Target, an antibiotic biosynthesis monooxygenase from a Caulobacteraceae bacterium: MAVGAVARFRCAPGAEDKVAEILTRLRGDVRKEPGNLVYDIYRSRADPSAIVVLERYRDREAVRTHAGAAYVQAFGEAVRPLLQSDIEVEILQGVGDE

Starting binder, an antibody Fv with heavy chain (HC) and light chain (LC): VH: QVQLQQSGAELVRPGTSVKISCKASGYYFGFIYIGWVKQRPGHGLEWIGDILFYYKLENYNEKFKGKATLTADTSSSTAYMQLSSLTSEDSAVYFCATHSRDQIYWGQGTTLTVSS VL: DIQMTQSSSSFSVSLGDRTTITCKASEDISNKLAWFQQKPGNAPRLLISGASSRATGVPSRFSGSGSGKDYTLSITSLQTEDVATYYCQQSYGSKLTFGGGTKLEIK

A model of the two together, with the target as the first chain:
């Protein structure tokens, strides 16, 4: 069953462009994962400090593979000082054939 | 450096439940998961399961489904393992560990004694 | 589940000797293998990851080798501090598994 996720990055003031840059580099690696179906990066229109990533994976194993990857671990270390709060992740279940 | 601090030793009665905590402290970042390992005296290491910390997705050894429940609280940087319907077979040292491609950090262990 | 077998449960070895510990997986694990050292009363310590990559701070007398299903931890110039139990662990499957452990003792 496919797994959706919404990740919200609340950036420290002035760090928004740097966080977007780091996420863009991560996206290149994530999209090479056989189990990643979607990895799209957006700026929030309502909250200028927020960057939102929409993710979709083939199954729970694909999410586990993604989260355990060395480049994801390195990304987390690089981005954390640029955030004003913990990354907020909401896991989503597909409706119907999703 | 990441440090994992586990809750203290527990002495409990059969049939009860216990909740063991594993707090990440020091410099904590990113997408990690916390794994849990059981070690009985004279036995080896037995993987119980792990939880993806931010995704809060659990993965269990089949032997421990129904016995162990893994949760995580990102606001306190703490993972929890609840063990239910305790028996003497649950007496062991329990470790948490964070898994990384390059490094693994272990908690100090929590001794659980289930005594009638 | 992927089963990990360490064929010897214990060895007695002399100081200064070389010894090897073997670990066999029930299927090809693509070098997703780690070796841990554990002394009584302590948490395990990572020695080797990725079958052959020595962790930071681990003496060069420890080395790992192998591929596919068959993996080896080598300890040269055995010292008293090397008396411990050694475990292999695979991380290829979604469900991690350990070998049964091999205890090293001094003759």
């Amino acid at each position: 069953m496919a797994v959706g996720a919404v990740a919200r990055f609340r950036c420290a003031p002035g760090a928004e462009d740097k966080v977007a840059e780091i996420l863009t580099r991560l996206r290149g690696d994530v999209r090479k994962e056989p189990g990643n179906l979607v990895y799209d990066i957006y700026r929030s229109r309502a909250d200028p400090s927020a960057i939102v990533v929409l993710e979709r994976y083939r199954d729970r194993e694909a999410v586990r593979t993604h989260a355990g990857a060395a480049y994801v671990q390195a990304f987390g270390e690089a981005v954390r000082p640029l955030l004003q709060s913990d990354i907020e992740v909401e896991i989503l279940q597909g409706v119907g054939d999703e | 450096q990441v440090q994992l601090q586990q809750s203290g030793a527990e002495l409990v009665r059969p049939g009860t439940s216990v909740k063991i905590s594993c707090k990440a402290s020091g410099y904590y970042f990113g997408f990690i998961y916390i794994g849990w390992v059981k070690q009985r005296p004279g036995h080896g290491l037995e993987w119980i399961g792990d939880i993806l910390f931010y995704y809060k997705l659990e993965n269990y050894n089949e032997k421990f489904k129904g016995k162990a429940t893994l949760t995580a609280d990102t606001s306190s940087s703490t993972a929890y393992m609840q063990l239910s319907s305790l028996t003497s077979e649950d007496s062991a040292v329990y470790f948490c560990a964070t898994h990384s491609r390059d490094q693994i950090y272990w908690g100090q262990g929590t001794t659980l004694t289930v005594s009638s | 589940d992927i089963q990990m077998t360490q064929s010897s449960s214990s060895f007695s070895v002399s100081l200064g000797d070389r010894t090897t510990i073997t670990c066999k997986a029930s299927e090809d694990i693509s070098n997703k293998l780690a070796w841990f050292q554990q002394k009584p009363g302590n948490a395990p310590r990572l020695l080797i990851s990725g079958a052959s990559s020595r962790a930071t701070g681990v003496p060069s007398r420890f080395s790992g080798s192998g591929s596919g299903k068959d993996y080896t931890l080598s300890i040269t110039s055995l010292q008293t501090e090397d008396v411990a139990t050694y475990y292999c662990q695979q991380s290829y499957g979604s469900k991690l598994t350990f070998g049964g452990g091999t205890k090293l003792e001094i003759k």

All structures and outcomes described here are computed predictions; none has been measured in a laboratory. Residues are numbered sequentially along each chain, not by an antibody scheme.

The site is formed mainly by target helices carrying R60, V63, R64, A67, V72, Q73, F75, G76, E77 and R80. Strand residues E55, V89 and I91 and loop residues D86 and I87 complete it. It therefore mixes greasy patches with charged groups, several of them arginines.

In the starting model, HC does most of the work. In CDR-H1, F31 packs against target V72 and F75. In CDR-H2, D50 forms a salt bridge with R64, while Y55 hydrogen-bonds to E55 and packs against V63, V89 and I91. L52 covers V63, R64 and A67, L57 lies on R60 and V63, and the backbone of E58 hydrogen-bonds to R60. From LC, the backbone of S94 in CDR-L3 hydrogen-bonds to R64.

## Candidate 1

The substitutions are HC Y28F and I32M in CDR-H1 and HC Y55L in CDR-H2. Together they are predicted to diminish binding by a large margin, so the working design remains the starting one. Y55 is the main contact at stake, with its hydrogen bond to target E55 and its packing on V63, V89 and I91; Y28 and I32 only graze R80 and Q73. Leucine keeps some grease but has no hydroxyl or ring, a plausible cost. The variant's own placement is too uncertain to read.

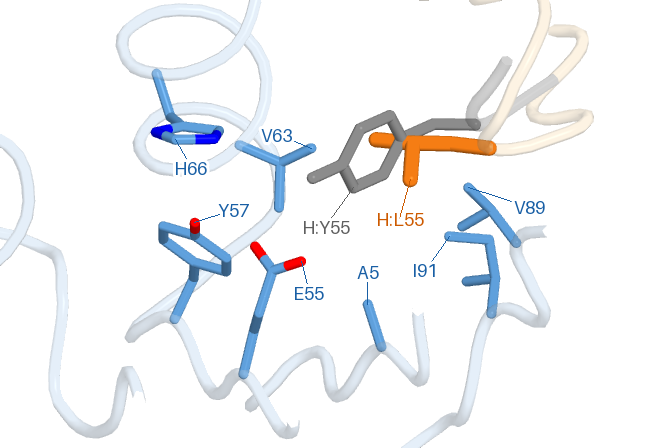
Close-up of HC Y55L near target E55, V63, V89 and I91, with the old side chain in gray, the new one in orange and the target's residues in blue. Dashes in these pictures mark polar contacts in a single prediction; the text counts only contacts that most of the models share.

## Candidate 2

This candidate combines HC F31R in CDR-H1 with HC Y55F in CDR-H2. It is far less likely to bind, by the model, and neither change is kept. F31 starts out packed on target V72 and F75, and Y55 holds E55 while covering V63, V89 and I91. Arginine probably suits the greasy V72–F75 patch poorly, though Y55F also removes a hydroxyl and the two effects cannot be separated. No reliable new contacts are available.

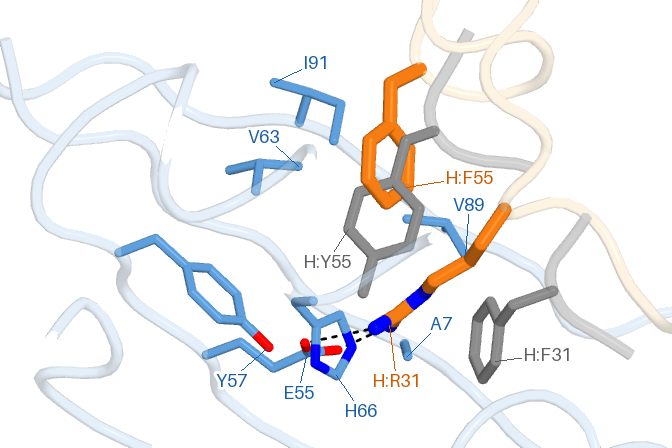
Close-up of HC F31R and Y55F, with target E55, V63, V89 and I91 among the residues drawn.

## Candidate 3

Two HC substitutions are made here: I32Y in CDR-H1 and Y54L in CDR-H2. The pair is predicted to bind more tightly than the starting design, and both are carried forward. I32 had only grazed target Q73, whereas Y32 packs against it. Y54 had lightly touched D86, I87 and V89; L54 now packs on I87 and V89. A compact greasy side chain probably suits those two residues. F31 also gains packing on G76, while L52 loses V63.

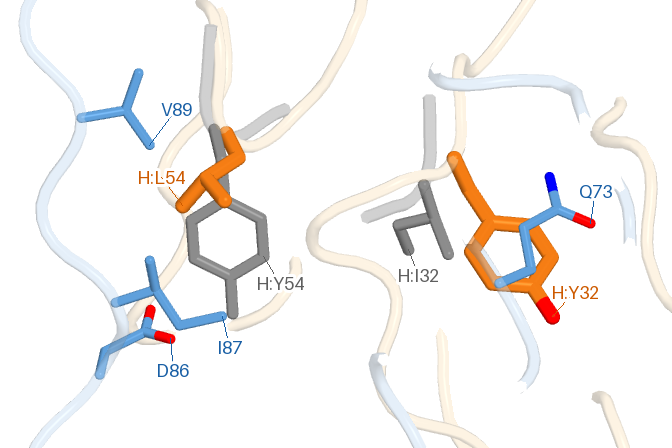
Close-up of HC I32Y and Y54L beside target Q73, D86, I87 and V89.

## Candidate 4

The next set is HC Y28L, HC L54N and LC S94G. The model expects a far weaker binder, and the working design is unchanged. In that design, Y28 packs on target G76, R80 and I87, and its backbone hydrogen-bonds to E77. L54 packs on I87 and V89, while S94 makes only slight contact with E61 and R64. Polar asparagine is likely a poor match for I87 and V89, but Y28L may contribute as much. The variant's interface is not predicted confidently.

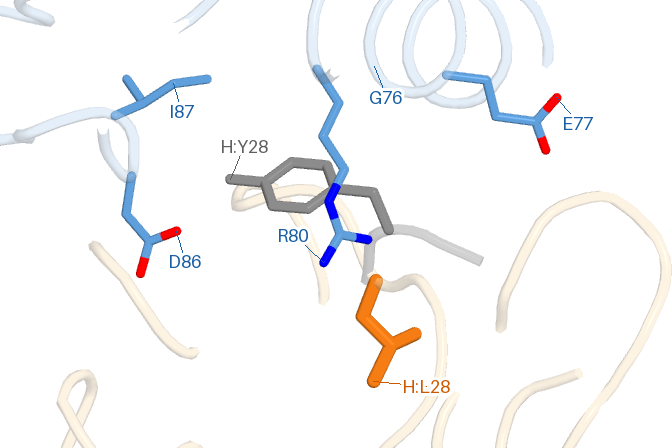
Close-up of HC Y28L around target G76, E77, R80, D86 and I87.

## Candidate 5

Here HC Y33F in CDR-H1 joins HC L52S and E58D in CDR-H2. The trio is predicted to boost binding, and all three enter the working design. F33 packs on target R64, A67 and G68, where Y33 reached only G68. D58 keeps the backbone hydrogen bond to R60 and adds a salt bridge with it. S52 gives up L52's packing on A67 and makes no steady contact. The added salt bridge and broader aromatic packing may outweigh that loss, but the shares are unknown.

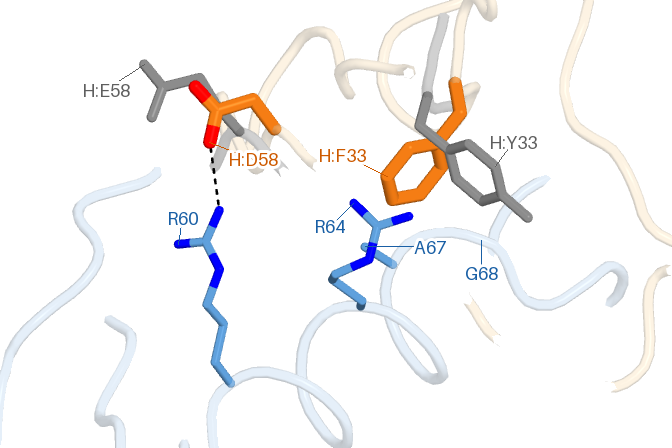
Close-up of HC Y33F and E58D beside target R60, R64, A67 and G68.

## Candidate 6

Both substitutions fall in CDR-H1: HC Y28G and F31W. This version is predicted to bind far more weakly, and neither is adopted. Y28 now packs on target G76, R80, D86 and I87, with a hydrogen bond to D86 and a backbone one to E77. F31 packs on V72, Q73, F75, G76 and I87, and its backbone bonds to Q73. Glycine has no side chain to supply Y28's packing, a likely loss, while the effect of the larger tryptophan stays unresolved. The new arrangement is uncertain.

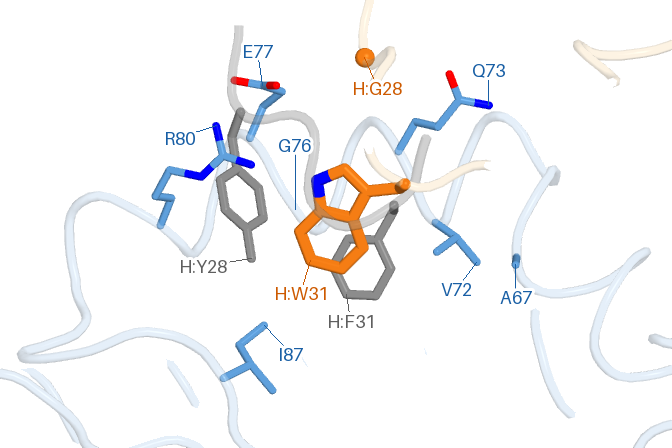
Close-up of HC Y28G and F31W, with target V72, Q73, G76, E77, R80 and I87 among the residues drawn.

## Candidate 7

HC G30L, S52I and R101K are introduced together, one in each HC CDR. By the model, this candidate is far less likely to bind, and the working design stands. None of the three original residues makes steady contact. Yet L30 packs on target D86, I52 packs on R64 and A67, and K101 brushes Q73. Y55 also gains a hydrogen bond to E55. Against this, Y27 loses E77 and Y28 loses I87, while L57 trades R64 for R60. These contacts do not explain so large a drop.

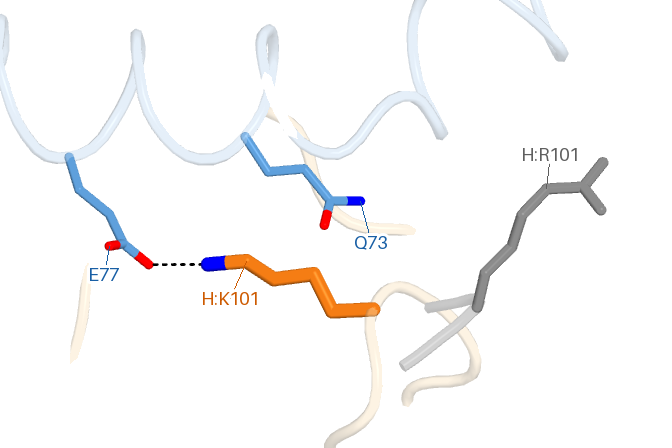
Close-up of HC R101K near target Q73 and E77, with the old binder laid onto the new pose.

## Candidate 8

HC Y28R in CDR-H1 is paired with HC Y55F in CDR-H2. A much weaker binder is expected, and both are dropped. Y28's packing on target G76, R80, D86 and I87 and its hydrogen bonds to D86 and E77 vanish; R28 only grazes R80. F55 still packs on H66, A67 and V89, but loses V63, I91 and the hydrogen bond to H66. Placing arginine near R80 probably adds charge repulsion, although Y55F may matter too.

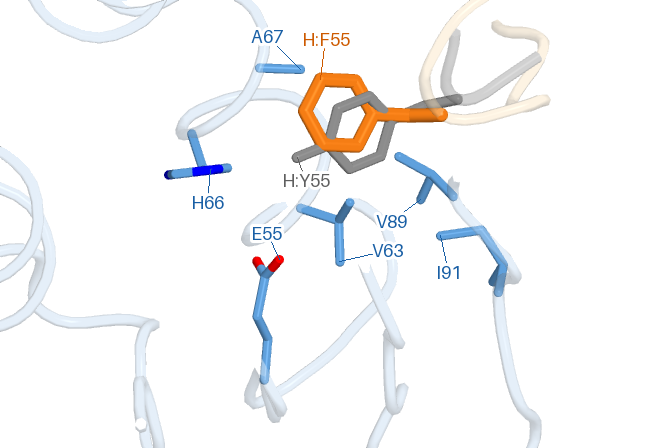
Close-up of HC Y55F amid target E55, V63, H66, A67, V89 and I91.

## Candidate 9

This candidate carries HC Y28P, L54A and S100G, spread over the three HC CDRs. Together they are predicted to diminish binding greatly, leaving the working design as it was. Y28 supplies packing on target G76, R80, D86 and I87, L54 covers I87 and V89, and S100 merely touches Q73. Proline and alanine are both smaller than the residues they replace, so lost packing is a reasonable suspicion. The model gives no dependable view of what replaces it.

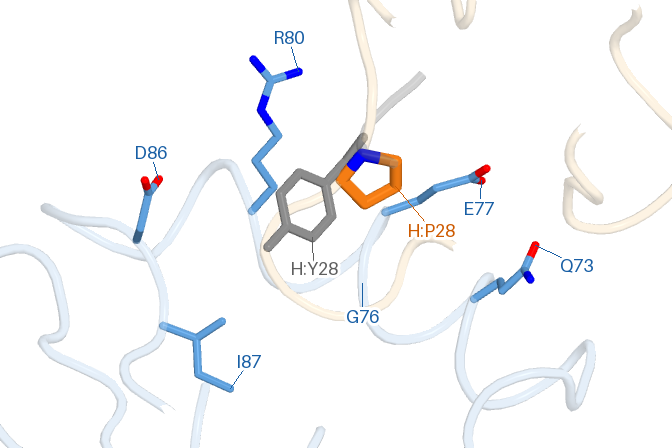
Close-up of HC Y28P near target Q73, G76, E77, R80, D86 and I87.

## Candidate 10

HC Y27Q and Y28F in CDR-H1 are tried with HC D58Q in CDR-H2. Predicted binding is far weaker, and none is retained. Q27 loses Y27's packing on target E77, and F28 only brushes R80, without Y28's former packing and hydrogen bonds. Q58 keeps the backbone bond to R60 but not the salt bridge, as expected for an uncharged side chain. F29 gains packing on G76, R80 and I87, which evidently does not compensate in the model.

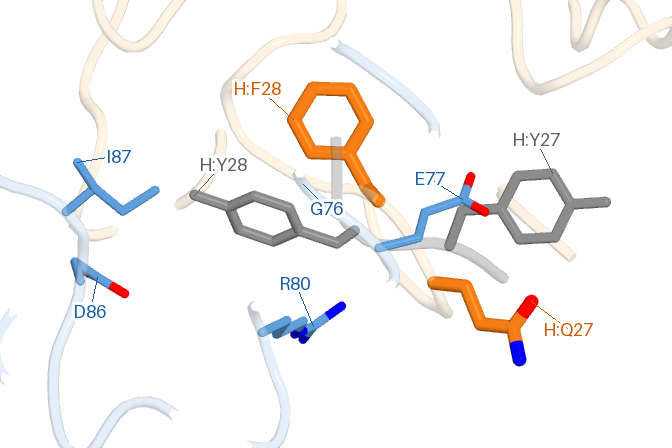
Close-up of HC Y27Q and Y28F with target G76, E77, R80, D86 and I87.

## Candidate 11

The substitutions are HC D50A and L57I in CDR-H2 and HC D102N in CDR-H3. This is far less likely to bind, by the model, so the working design carries on unchanged. A50 loses the salt bridge with target R64, a probable penalty because alanine has no charge. I57 actually packs more widely, on R60, V63, R64 and I91, and residue 102 makes no steady contact either way. R101 gains a salt bridge with E77, but Y28 and F31 lose backbone hydrogen bonds to E77 and Q73.

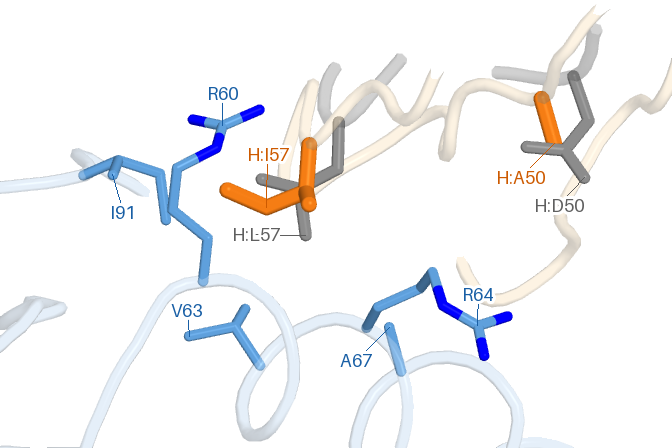
Close-up of HC D50A and L57I beside target R60, V63, R64, A67 and I91.

## Candidate 12

HC F31M and HC Y55N are combined. The model predicts much weaker binding, and neither is carried forward. F31 covers target V72, Q73, F75, G76 and I87; Y55 covers V63, H66, A67, V89 and I91 and hydrogen-bonds to H66. Both substitutions remove an aromatic ring, which plausibly costs packing at two places at once. How the variant would sit remains unclear.

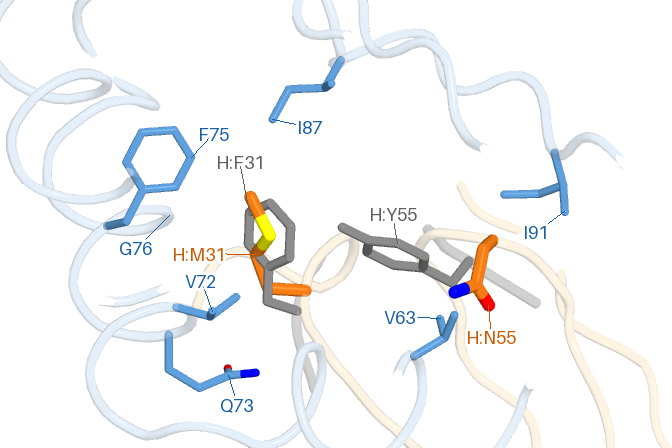
Close-up of HC F31M and Y55N, with target V63, V72, Q73, F75, G76, I87 and I91 drawn.

## Candidate 13

HC F53P in CDR-H2 is joined by HC H99T and S100I in CDR-H3. The combination is expected to be a stronger binder, and all three are carried forward. None of the new side chains makes steady contact; H99 and S100 had only grazed target Q73. Elsewhere, Y32 gains a hydrogen bond to E77, Y55 gains one to E55, and L57 adds R60. Y27 loses packing on E77, Y28 its backbone bond to E77, and F31 its packing on Q73. Any benefit is presumably indirect, and the contacts do not show how it arises.

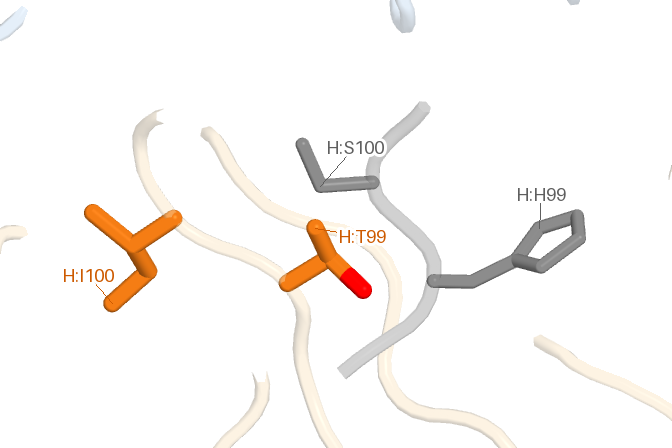
Close-up of HC H99T and S100I, with the old binder laid onto the new pose and no target residue close enough to be drawn.

## Candidate 14

One substitution lies on each chain: HC D50V and LC S94P. The pair is predicted to bind far more weakly, and the working design keeps its original residues. V50 loses the salt bridge with target R64, and P94 loses S94's faint contact with E61 and R64. L57 also stops packing on R64. Removing a negative charge opposite an arginine is the likeliest reason, though S94P is not ruled out.

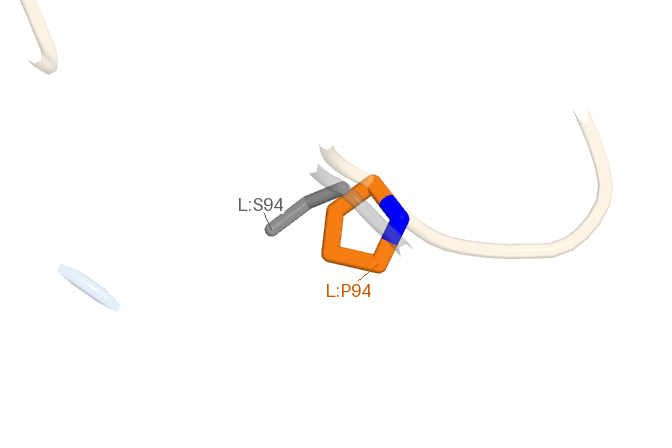
Close-up of LC S94P, with the old binder laid onto the new pose and no target residue close enough to be drawn.

## Candidate 15

This candidate has HC Y32N and F33Q in CDR-H1 and HC L57D in CDR-H2. Binding is predicted to fall sharply, and none of the three is kept. N32 still packs on target Q73 but loses the hydrogen bond to E77. Q33 only grazes R64 and G68, where F33 had packed on both and on A67. D57 forms salt bridges with R60 and R64 but gives up V63. The loss of greasy and aromatic packing may outweigh the new charge pairs.

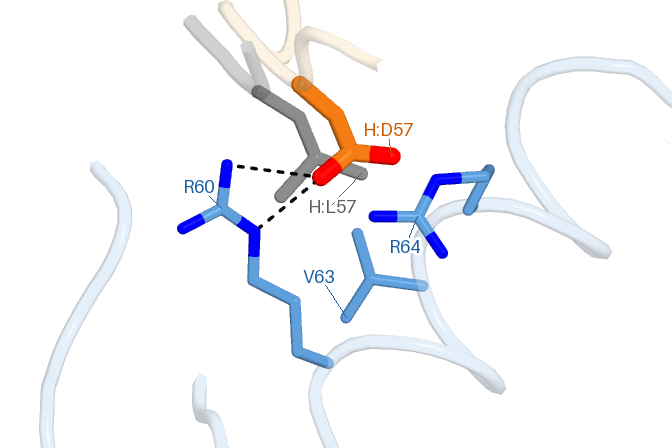
Close-up of HC L57D beside target R60, V63 and R64.

## Candidate 16

HC F31Y in CDR-H1 and HC L57F in CDR-H2 come next. They make a far weaker binder in the model's estimate, and the working design is retained. Y31 packs on target G76, E77, R80 and I87, but no longer on V72 or F75, and its backbone bond to Q73 is gone. F57 keeps R60 and V63 but loses R64, and Y55 loses its hydrogen bond to E55. Tyrosine's added polarity may suit the V72–F75 patch less well.

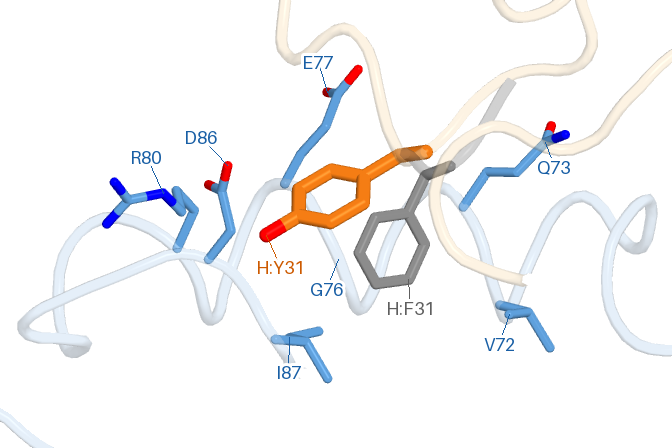
Close-up of HC F31Y with target V72, Q73, G76, E77, R80, D86 and I87.

## Candidate 17

HC Y28Q is tested alongside HC L57W. By the model, the result is far less likely to bind, and both are set aside. Q28 packs on target E77 and R80 but loses G76 and I87. W57 stays on R60 and V63 but loses R64. Glutamine lacks an aromatic ring, a possible cause of the reduced packing at position 28, but L57W could be equally important.

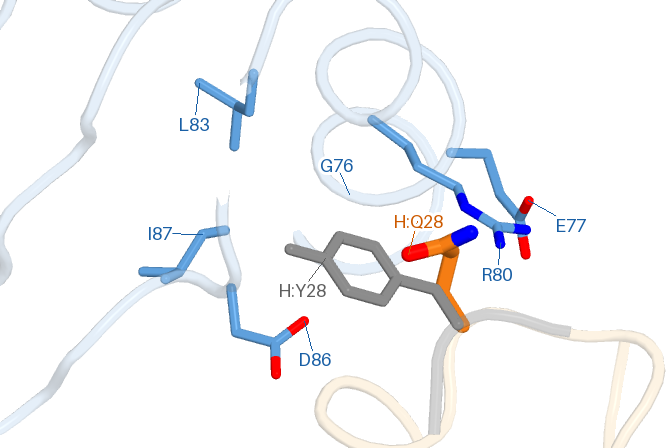
Close-up of HC Y28Q around target G76, E77, R80, L83, D86 and I87.

## Candidate 18

Three CDR-H2 positions change: HC L54V, Y55N and N59W. The set is predicted to diminish binding severely, and the working design does not change. L54 packs on target I87 and V89, and N59 packs on R64. Y55 hydrogen-bonds to E55 and H66 and packs on V63, H66, A67, V89 and I91. Asparagine has no ring with which to cover that broad surface, a likely weakness. The variant's contacts cannot be read with confidence.

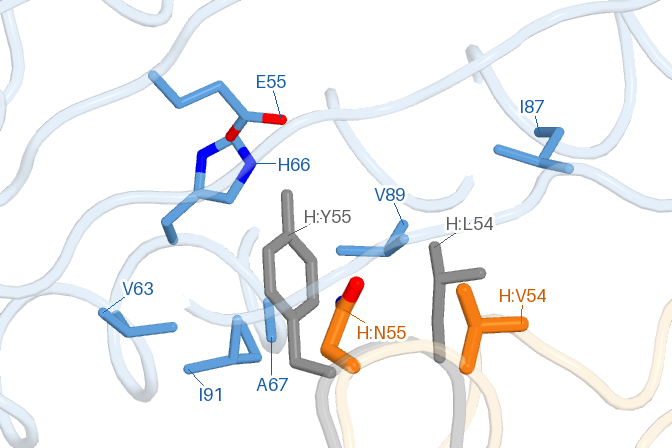
Close-up of HC L54V and Y55N near target E55, V63, H66, A67, I87, V89 and I91, with the variant laid onto the earlier design's pose.

## The best design

The best design overall is the one reached at Candidate 13, and it is predicted to bind far more tightly than the starting design. Its HC carries I32Y, Y33F, L52S, F53P, Y54L, E58D, H99T and S100I; LC is unchanged. Its modelled interface is confident.

Final binder: VH: QVQLQQSGAELVRPGTSVKISCKASGYYFGFYFIGWVKQRPGHGLEWIGDISPLYKLDNYNEKFKGKATLTADTSSSTAYMQLSSLTSEDSAVYFCATTIRDQIYWGQGTTLTVSS VL: DIQMTQSSSSFSVSLGDRTTITCKASEDISNKLAWFQQKPGNAPRLLISGASSRATGVPSRFSGSGSGKDYTLSITSLQTEDVATYYCQQSYGSKLTFGGGTKLEIK

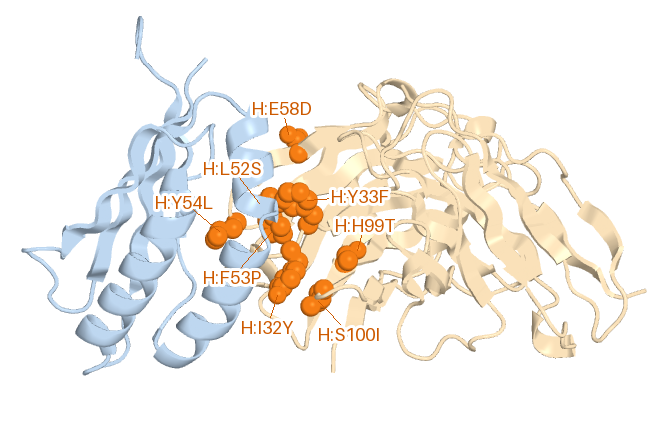
The whole final complex, with the target in pale blue, the binder in pale orange and the side chains that differ from the start as orange spheres.

## What this target wants from a binder

The predictions favor an HC-led interface. Every candidate combines substitutions, so these lessons describe patterns rather than isolated effects.

In CDR-H1, they favor keeping Y28 against target G76, R80 and I87, and F31 against V72, F75, G76 and I87. Every replacement tried at either position belongs to a much weaker candidate, including the close swaps Y28F and F31Y. Y32, beside Q73 and E77, and F33, over R64, A67 and G68, both arrive in improved candidates; polar N32 and Q33 appear together in a poor one.

In CDR-H2, the predictions favor an acid at position 50 facing R64, and D58 facing R60. Position 54 wants leucine against I87 and V89; asparagine, alanine and valine all accompany large losses. Y55 should keep both its ring and its hydroxyl, since leucine, phenylalanine and asparagine all appear in poor candidates. L57 is also best kept: isoleucine, aspartate, phenylalanine and tryptophan fare no better, even when they gain contacts.

Avoid adding positive charge beside the target's arginines, or polar groups over its greasy patches. Extra contacts alone are no guarantee, as S52I shows within its losing set. P53, T99 and I100 are worth keeping although their benefit is unexplained, and LC S94 offers little direct contact to build on.